# Reshaping a minibinder against ribosomal protein bS18

The target was small ribosomal subunit protein bS18 from Syntrophus aciditrophicus: MAYERRSRPSGPRKKFFHRRKYCKFCSDSTIKIDYKRPDILHDYITERGKIMPRRITGSCSKHQRELTQAIKRARSIALLPFVVTEGR

The starting binder was a helical design of 71 residues: SNYAFLFLLQFYALAKMEGDEETARYAMRALKKKLKNAKKFHEYYLRQVQKAVKEGDYEKLRKILRDFAQQ

This is the structural model for those sequences.
Amino acid sequence: MAYERRSRPSGPRKKFFHRRKYCKFCSDSTIKIDYKRPDILHDYITERGKIMPRRITGSCSKHQRELTQAIKRARSIALLPFVVTEGR
Amino acid sequence: SNYAFLFLLQFYALAKMEGDEETARYAMRALKKKLKNAKKFHEYYLRQVQKAVKEGDYEKLRKILRDFAQQ
């Protein structure tokens, strides 16, 4: 009979409209997503070698797609004459 | 964290062998950042890669990177 449902209450973070996670690549046009920038790309790869999801990166959908493509290309190139197989 | 370090090592080695010093510099900067809290075994493999690059020896690089990937 009772139908009371309880979600996990959100704390004082209801102000996400003012504290949005912003895409660093939108904010800083001097940073380019490029498969030749492993110093940038490696920060977006997990310890298991997976590409980090948008929730973690904070990137907008456009730049997240660019990150994904750059990392996939960089991984393919890194397999050239070296023995590394794709992790799993 | 071995996967990220291996990724950077491979990129560094490839960039050096192709003469792409800009990419190599970016890769090395990231490798050094990782080494601040890394084990001595990470330092060892980086030194071995650098030595093989200086010698221009692709087969040695392949062997070093394969050995690292198996750790």

Let's begin with the site. Binder helix 1 lay across a largely hydrophobic target surface that included Pro38, Leu41, Ile45, Ala74 and Ala78. Helix 2 met the target's charged rim of Lys36, Arg37 and Asp39, while helix 4 covered its Pro81 and Phe82.

Every structure and change in binding here was computed, and none was measured in the lab. Each mutant was built on the best design so far, which we'll call the parent.

## 1. R29N

Binder Arg29, in helix 2, had no lasting contact with the target. Versus the parent, R29N was predicted to bind about equally well. Asn29 found no partner either, which probably explains the indifference, and the parent was kept.

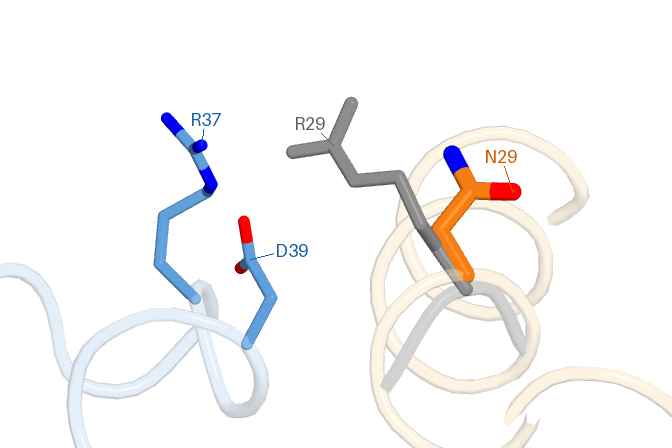
R29N with target Arg37 and Asp39, showing the old side chain in gray, the new one in orange and target residues in blue. The close-ups each come from a single predicted structure, whose polar contacts are dashed; some don't hold up in repeat predictions, and the text doesn't count them.

## 2. F11A, T23L and R62K

Binder Phe11 rested on target Tyr35, Lys36, Pro38 and Ala74, and Thr23 on Lys36. Binder Arg62 touched Phe82 and hydrogen-bonded to the Pro81 backbone. For predicted binding, these substitutions were detrimental. The mutant could not be placed reliably on the target, so we can't tell which change mattered.

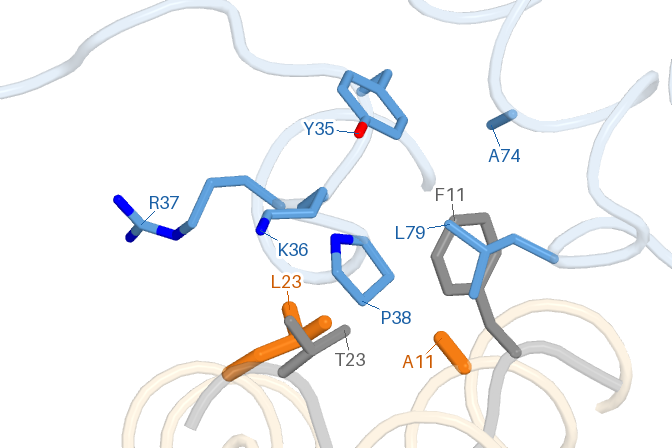
F11A and T23L with target Tyr35, Lys36, Pro38 and Ala74.

## 3. Q10L, L14A and E18Q

Along binder helix 1, Gln10 touched target Ala78, Leu14 touched Ile77, and Glu18 had no regular partner. After these substitutions, the modelled interface was plausibly more stable, and this mutant became the parent.

Leu10 now reached target Leu79 and Phe82, Ala14 sat on Ala78, and Gln18 grazed Pro81. Binder Arg66 gained a salt bridge to Glu86, while Arg62 lost its bond to the Pro81 backbone. A greasier position 10 and a smaller position 14 may have fitted this nonpolar patch better, though no single substitution can take the credit.

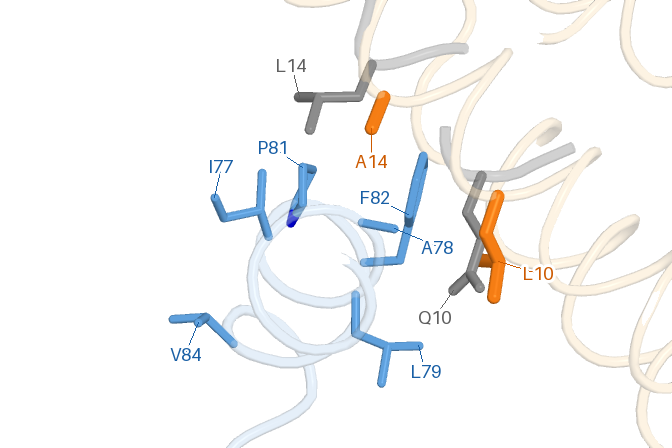
Q10L and L14A with target Ile77, Ala78, Leu79 and Phe82.

## 4. L8K and L10F

Binder Leu8 lay against target Pro38 and His42, and Leu10 against Leu79 and Phe82. Carrying L8K and L10F, the binder was severely impaired in predicted binding. No dependable arrangement emerged. Burying a lysine's charge is costly and may have contributed, but the phenylalanine's part is unknown.

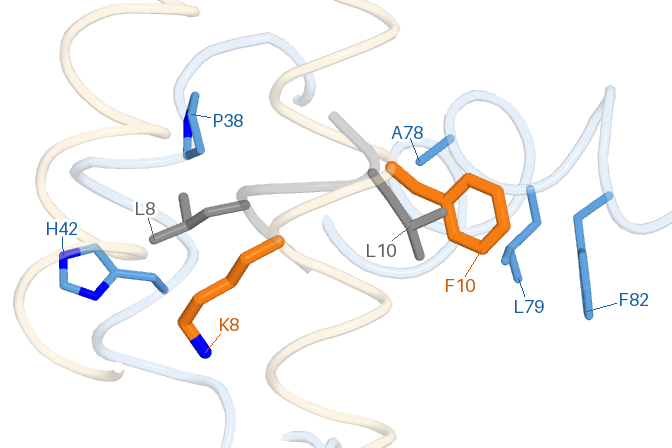
L8K and L10F with target Pro38, His42, Leu79 and Phe82.

## 5. Y26N

Binder Tyr26 spanned target Arg37 and Asp39. With Y26N, predicted binding weakened. Asn26 kept only Asp39, while binder Arg29 formed a salt bridge with Asp39 but also approached the like-charged Arg37. Aromatic rings stack well against arginine, so losing that contact was a likely cost.

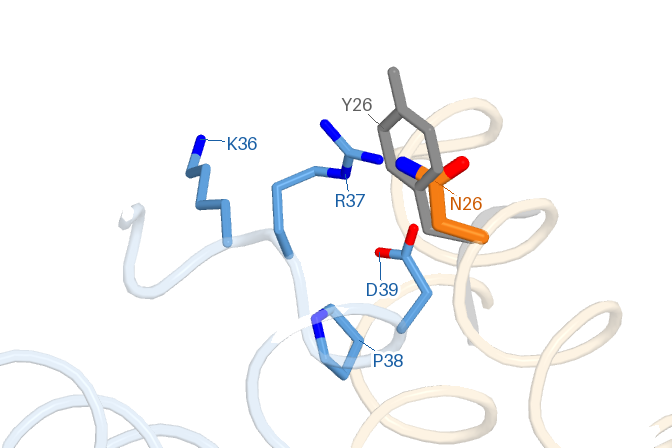
Y26N with target Arg37 and Asp39.

## 6. A27M

Binder Ala27 only brushed target Pro38. Versus the parent, A27M was predicted to bind far worse. The binder's placement became uncertain. Perhaps there was no room for a long side chain, either against the target or between the binder's own helices.

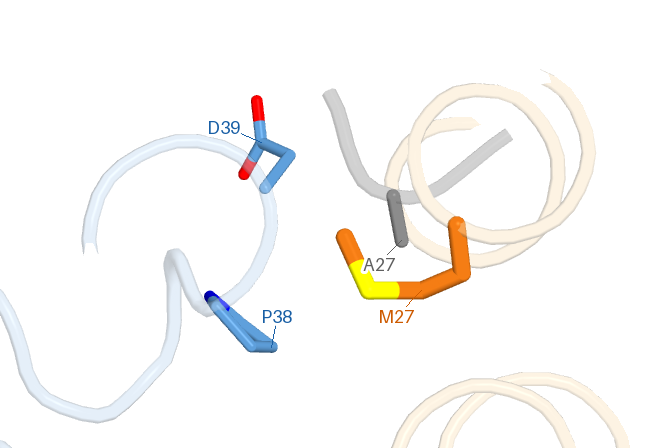
A27M with target Pro38 and Asp39.

## 7. D20E, Y58I and R62L

Binder Asp20 formed a salt bridge with target Lys36, and Tyr58 skimmed Pro81 and Phe82. Binder Arg62 touched Phe82, hydrogen-bonded to Thr85 and paired with Glu86. For computed binding, the three substitutions were detrimental.

Glu20 lost the bridge despite keeping its charge, and Ile58 only grazed Phe82 and Thr85. Leu62 touched Phe82 and Glu86 without arginine's polar bonds, and binder Phe7 slipped off Leu41. The lost charge pairs may account for part of the decline.

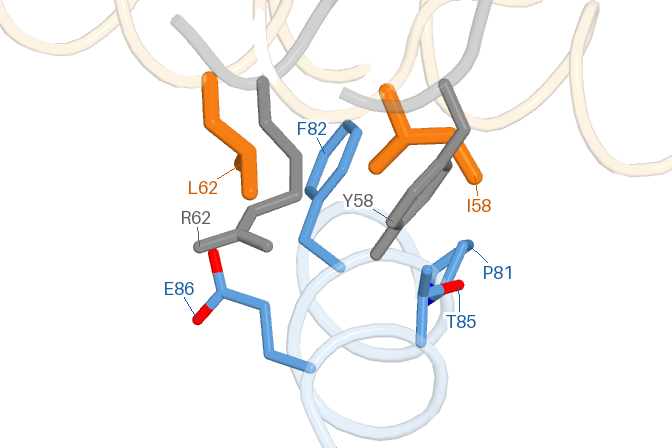
R62L and Y58I with target Pro81, Phe82, Thr85 and Glu86.

## 8. F7L and R66E

Binder Phe7 nestled among target Pro38, Leu41, His42, Ile45 and Ala74, and Arg66 paired with Glu86. After F7L and R66E, the modelled interface was plausibly less stable. The complex was too uncertain to inspect. Leucine may have underfilled the pocket, glutamate may have repelled Glu86, or both.

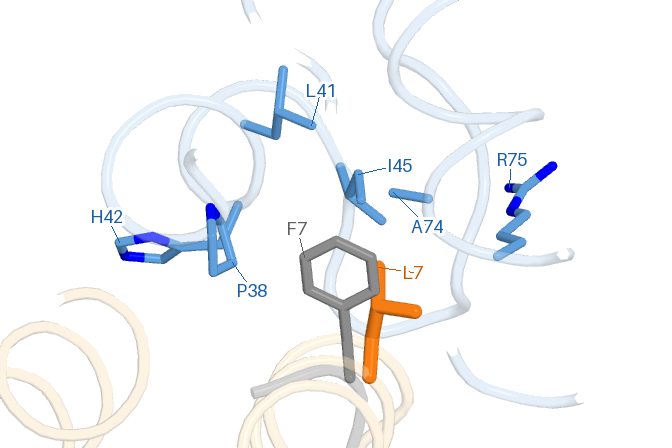
F7L with target Pro38, Leu41, His42, Ile45 and Ala74.

## 9. L10Q and Y26K

Binder Leu10 contacted target Leu79 and Phe82, while Tyr26 covered Arg37 and Asp39. Carrying this pair, the binder was impaired in predicted binding, with no settled position on the target. Either change could have hurt, since glutamine offers less hydrophobic surface and lysine would bring positive charge near Arg37.

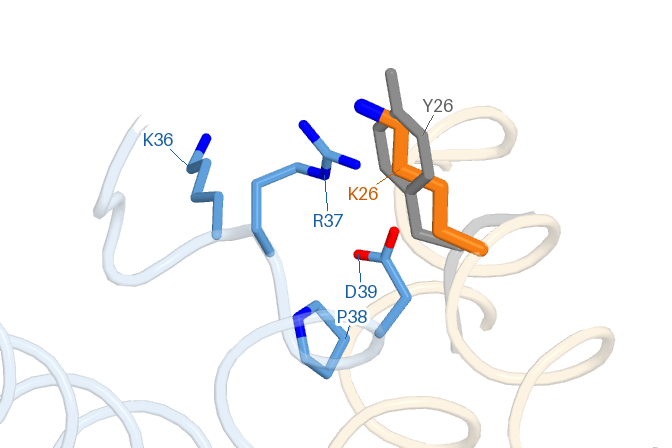
Y26K with target Lys36, Arg37 and Asp39.

## 10. Y3I and Y26L

Binder Tyr3 lay on target Ile45, Arg48 and Gly49, and Tyr26 on Arg37 and Asp39. With both rings replaced, computed binding weakened. Ile3 touched Glu47 and Gly49, Leu26 kept only Asp39, and binder Arg66 lost its salt bridge. Like asparagine, leucine at 26 missed Arg37, again suggesting a role for the ring, although Y3I may have contributed.

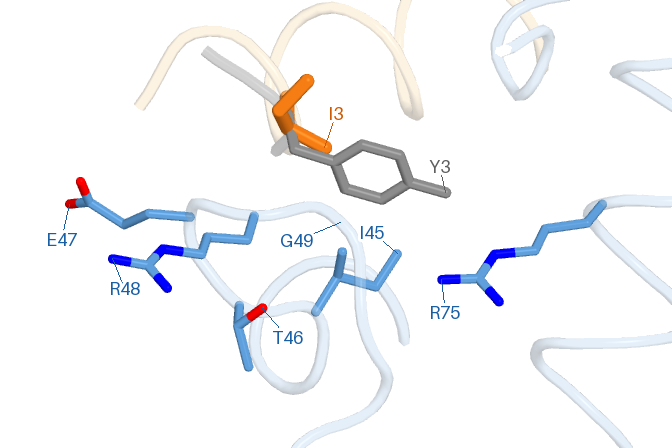
Y3I with target Ile45, Glu47, Arg48 and Gly49.

## 11. A13K and L61M

Binder Ala13 and Leu61 met target Phe82 from helices 1 and 4. Versus the parent, this mutant was predicted to bind far worse. It gave no trustworthy complex. A long, charged lysine could have crowded the space around Phe82, but methionine can't be cleared.

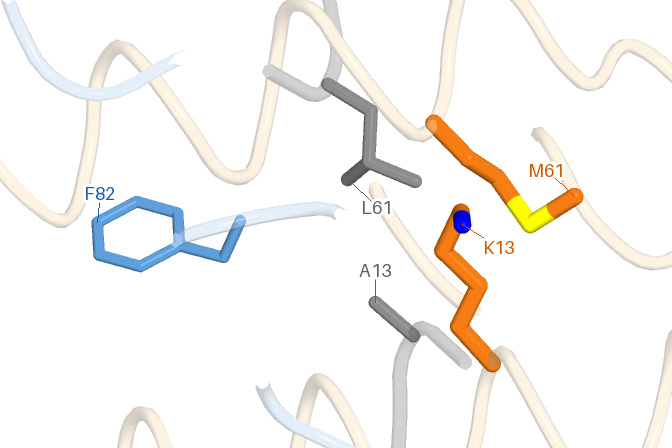
A13K and L61M with target Phe82.

## 12. A14I, Y26K and L65I

Binder Ala14 sat on target Ala78, Tyr26 on Arg37 and Asp39, and Leu65 on Phe82. For predicted binding, this combination was strongly detrimental, and it left the contacts unresolved. Isoleucine branches close to the backbone and may have fitted poorly in either helix, on top of any cost from losing Tyr26.

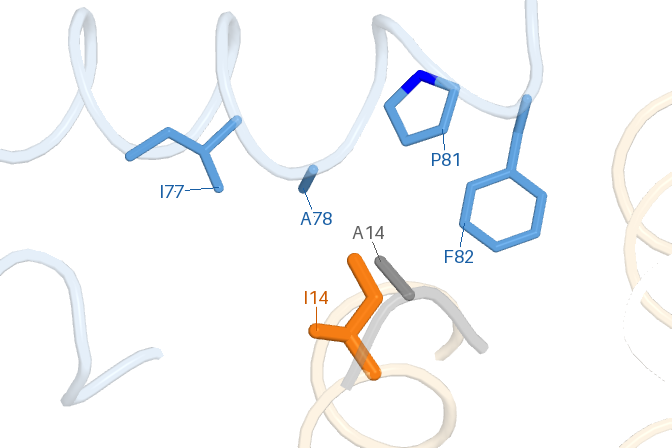
A14I with target Ile77, Ala78, Pro81 and Phe82.

## 13. F11Y, A14M and A30I

Binder Phe11 touched target Lys36, Pro38, Ala74 and Ala78, while Ala14 met Ala78 and Ala30 met Asp39. After these substitutions, the modelled interface was plausibly far less stable. No clear binding geometry remained. All three side chains grew, so crowding is a reasonable guess.

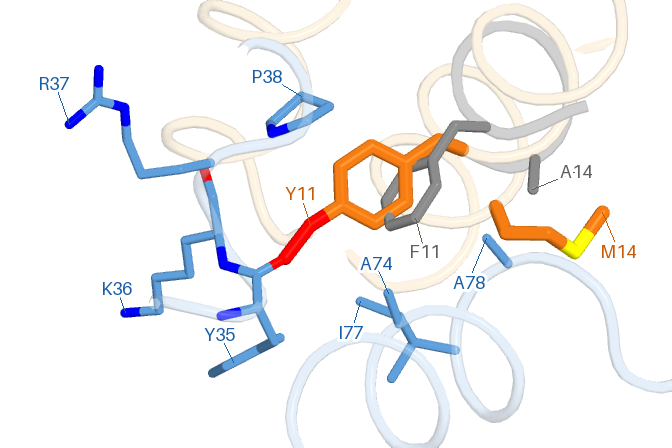
F11Y and A14M with target Lys36, Pro38, Ala74 and Ala78.

## 14. L10Y and F11M

Binder Leu10 rested on target Leu79 and Phe82, and Phe11 on Lys36, Pro38, Ala74 and Ala78. Carrying L10Y and F11M, the binder was improved in predicted binding and became the parent.

Tyr10 added Ala78 to leucine's contacts, and Met11 kept all of phenylalanine's except Lys36. Binder Tyr26 and Thr23 gained Pro38, Tyr3 traded Ile45 for Glu47, and Arg66 lost its salt bridge. A broad ring beside a more flexible neighbor may have let the binder settle differently, though the two effects weren't separated.

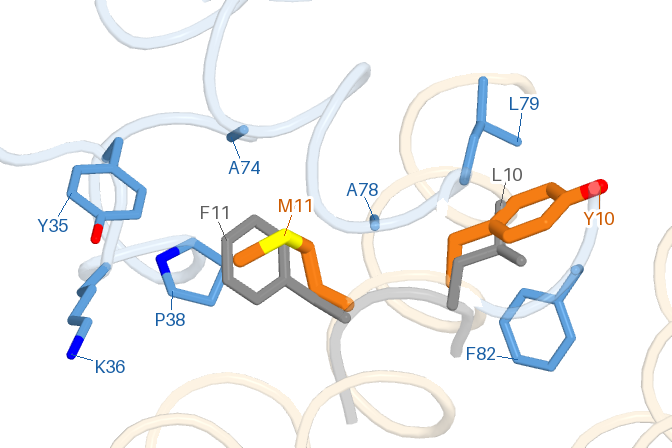
L10Y and F11M with target Pro38, Ala74, Ala78, Leu79 and Phe82.

## 15. M11V and L61A

Binder Met11 contacted target Pro38, Ala74 and Ala78, and Leu61 contacted Phe82. With M11V and L61A, predicted binding weakened. Val11 lost Ala74, Ala61 fell short of the target, and binder Tyr58 came away from Pro81 and Phe82. A looser hold on Phe82 is a plausible cause, although valine also tends to suit helices poorly.

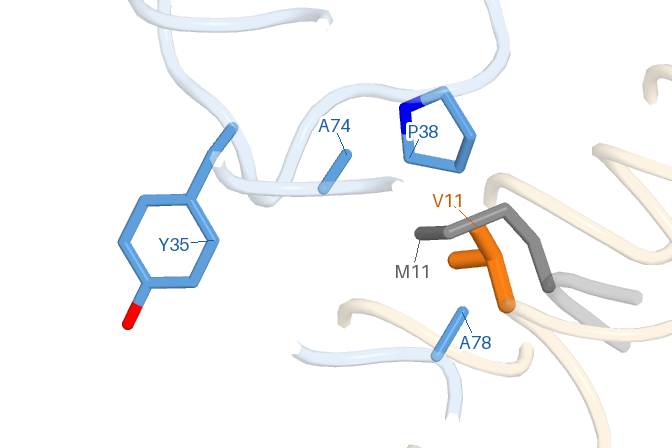
M11V with target Pro38, Ala74 and Ala78.

## 16. M11S

Here binder Met11, lying on target Pro38, Ala74 and Ala78, changed alone. Versus the parent, M11S was predicted to bind better, and it was kept.

Ser11 touched only Pro38, and binder Tyr26 lost its contact with that proline, so the contacts don't explain the gain. Bulk at 11 was apparently unnecessary beside Tyr10, which suggests that the previous mutant suffered from L61A or from valine's shape.

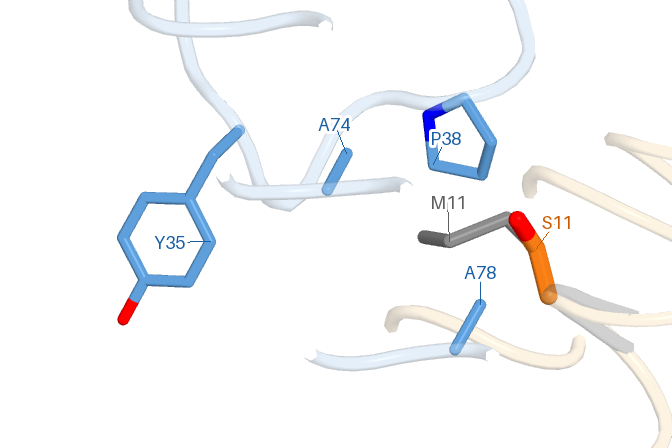
M11S with target Pro38, Ala74 and Ala78.

## What this target wants

The best design came from mutant 16. It carried Q10Y, F11S, L14A and E18Q relative to the start and was predicted to bind far better, with a confidently modelled interface.

Its sequence was: SNYAFLFLLYSYAAAKMQGDEETARYAMRALKKKLKNAKKFHEYYLRQVQKAVKEGDYEKLRKILRDFAQQ

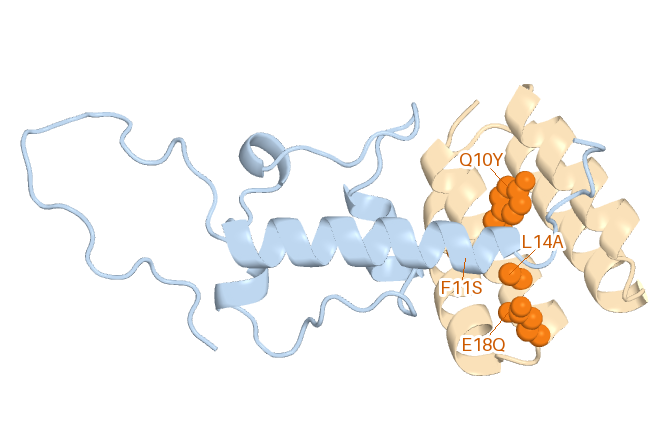
The final complex, with the target in pale blue, the binder in pale orange and side chains that differ from the start as orange spheres.

The predictions favored a mostly hydrophobic helix 1, with binder Phe7 in the pocket around target Leu41 and Ile45, Leu8 on Pro38 and His42, and Tyr10 across Ala78, Leu79 and Phe82. Binder Ala13, Tyr58, Leu61, Arg62 and Leu65 surrounded target Phe82. At the edges, binder Tyr26 covered Arg37 and Asp39, and Tyr3 lay along the loop from Glu47 to Gly49, making a backbone hydrogen bond to Glu47. Among these large residues, small ones were favored: serine at binder position 11 and alanine at 13, 14 and 27.

Single substitutions argued against methionine at 27 and against trading the ring at 26 for asparagine. Less directly, because the changes came in groups, the predictions favored avoiding lysine at 8, 13 or 26, bulk at 14, and smaller side chains at 7 or 61.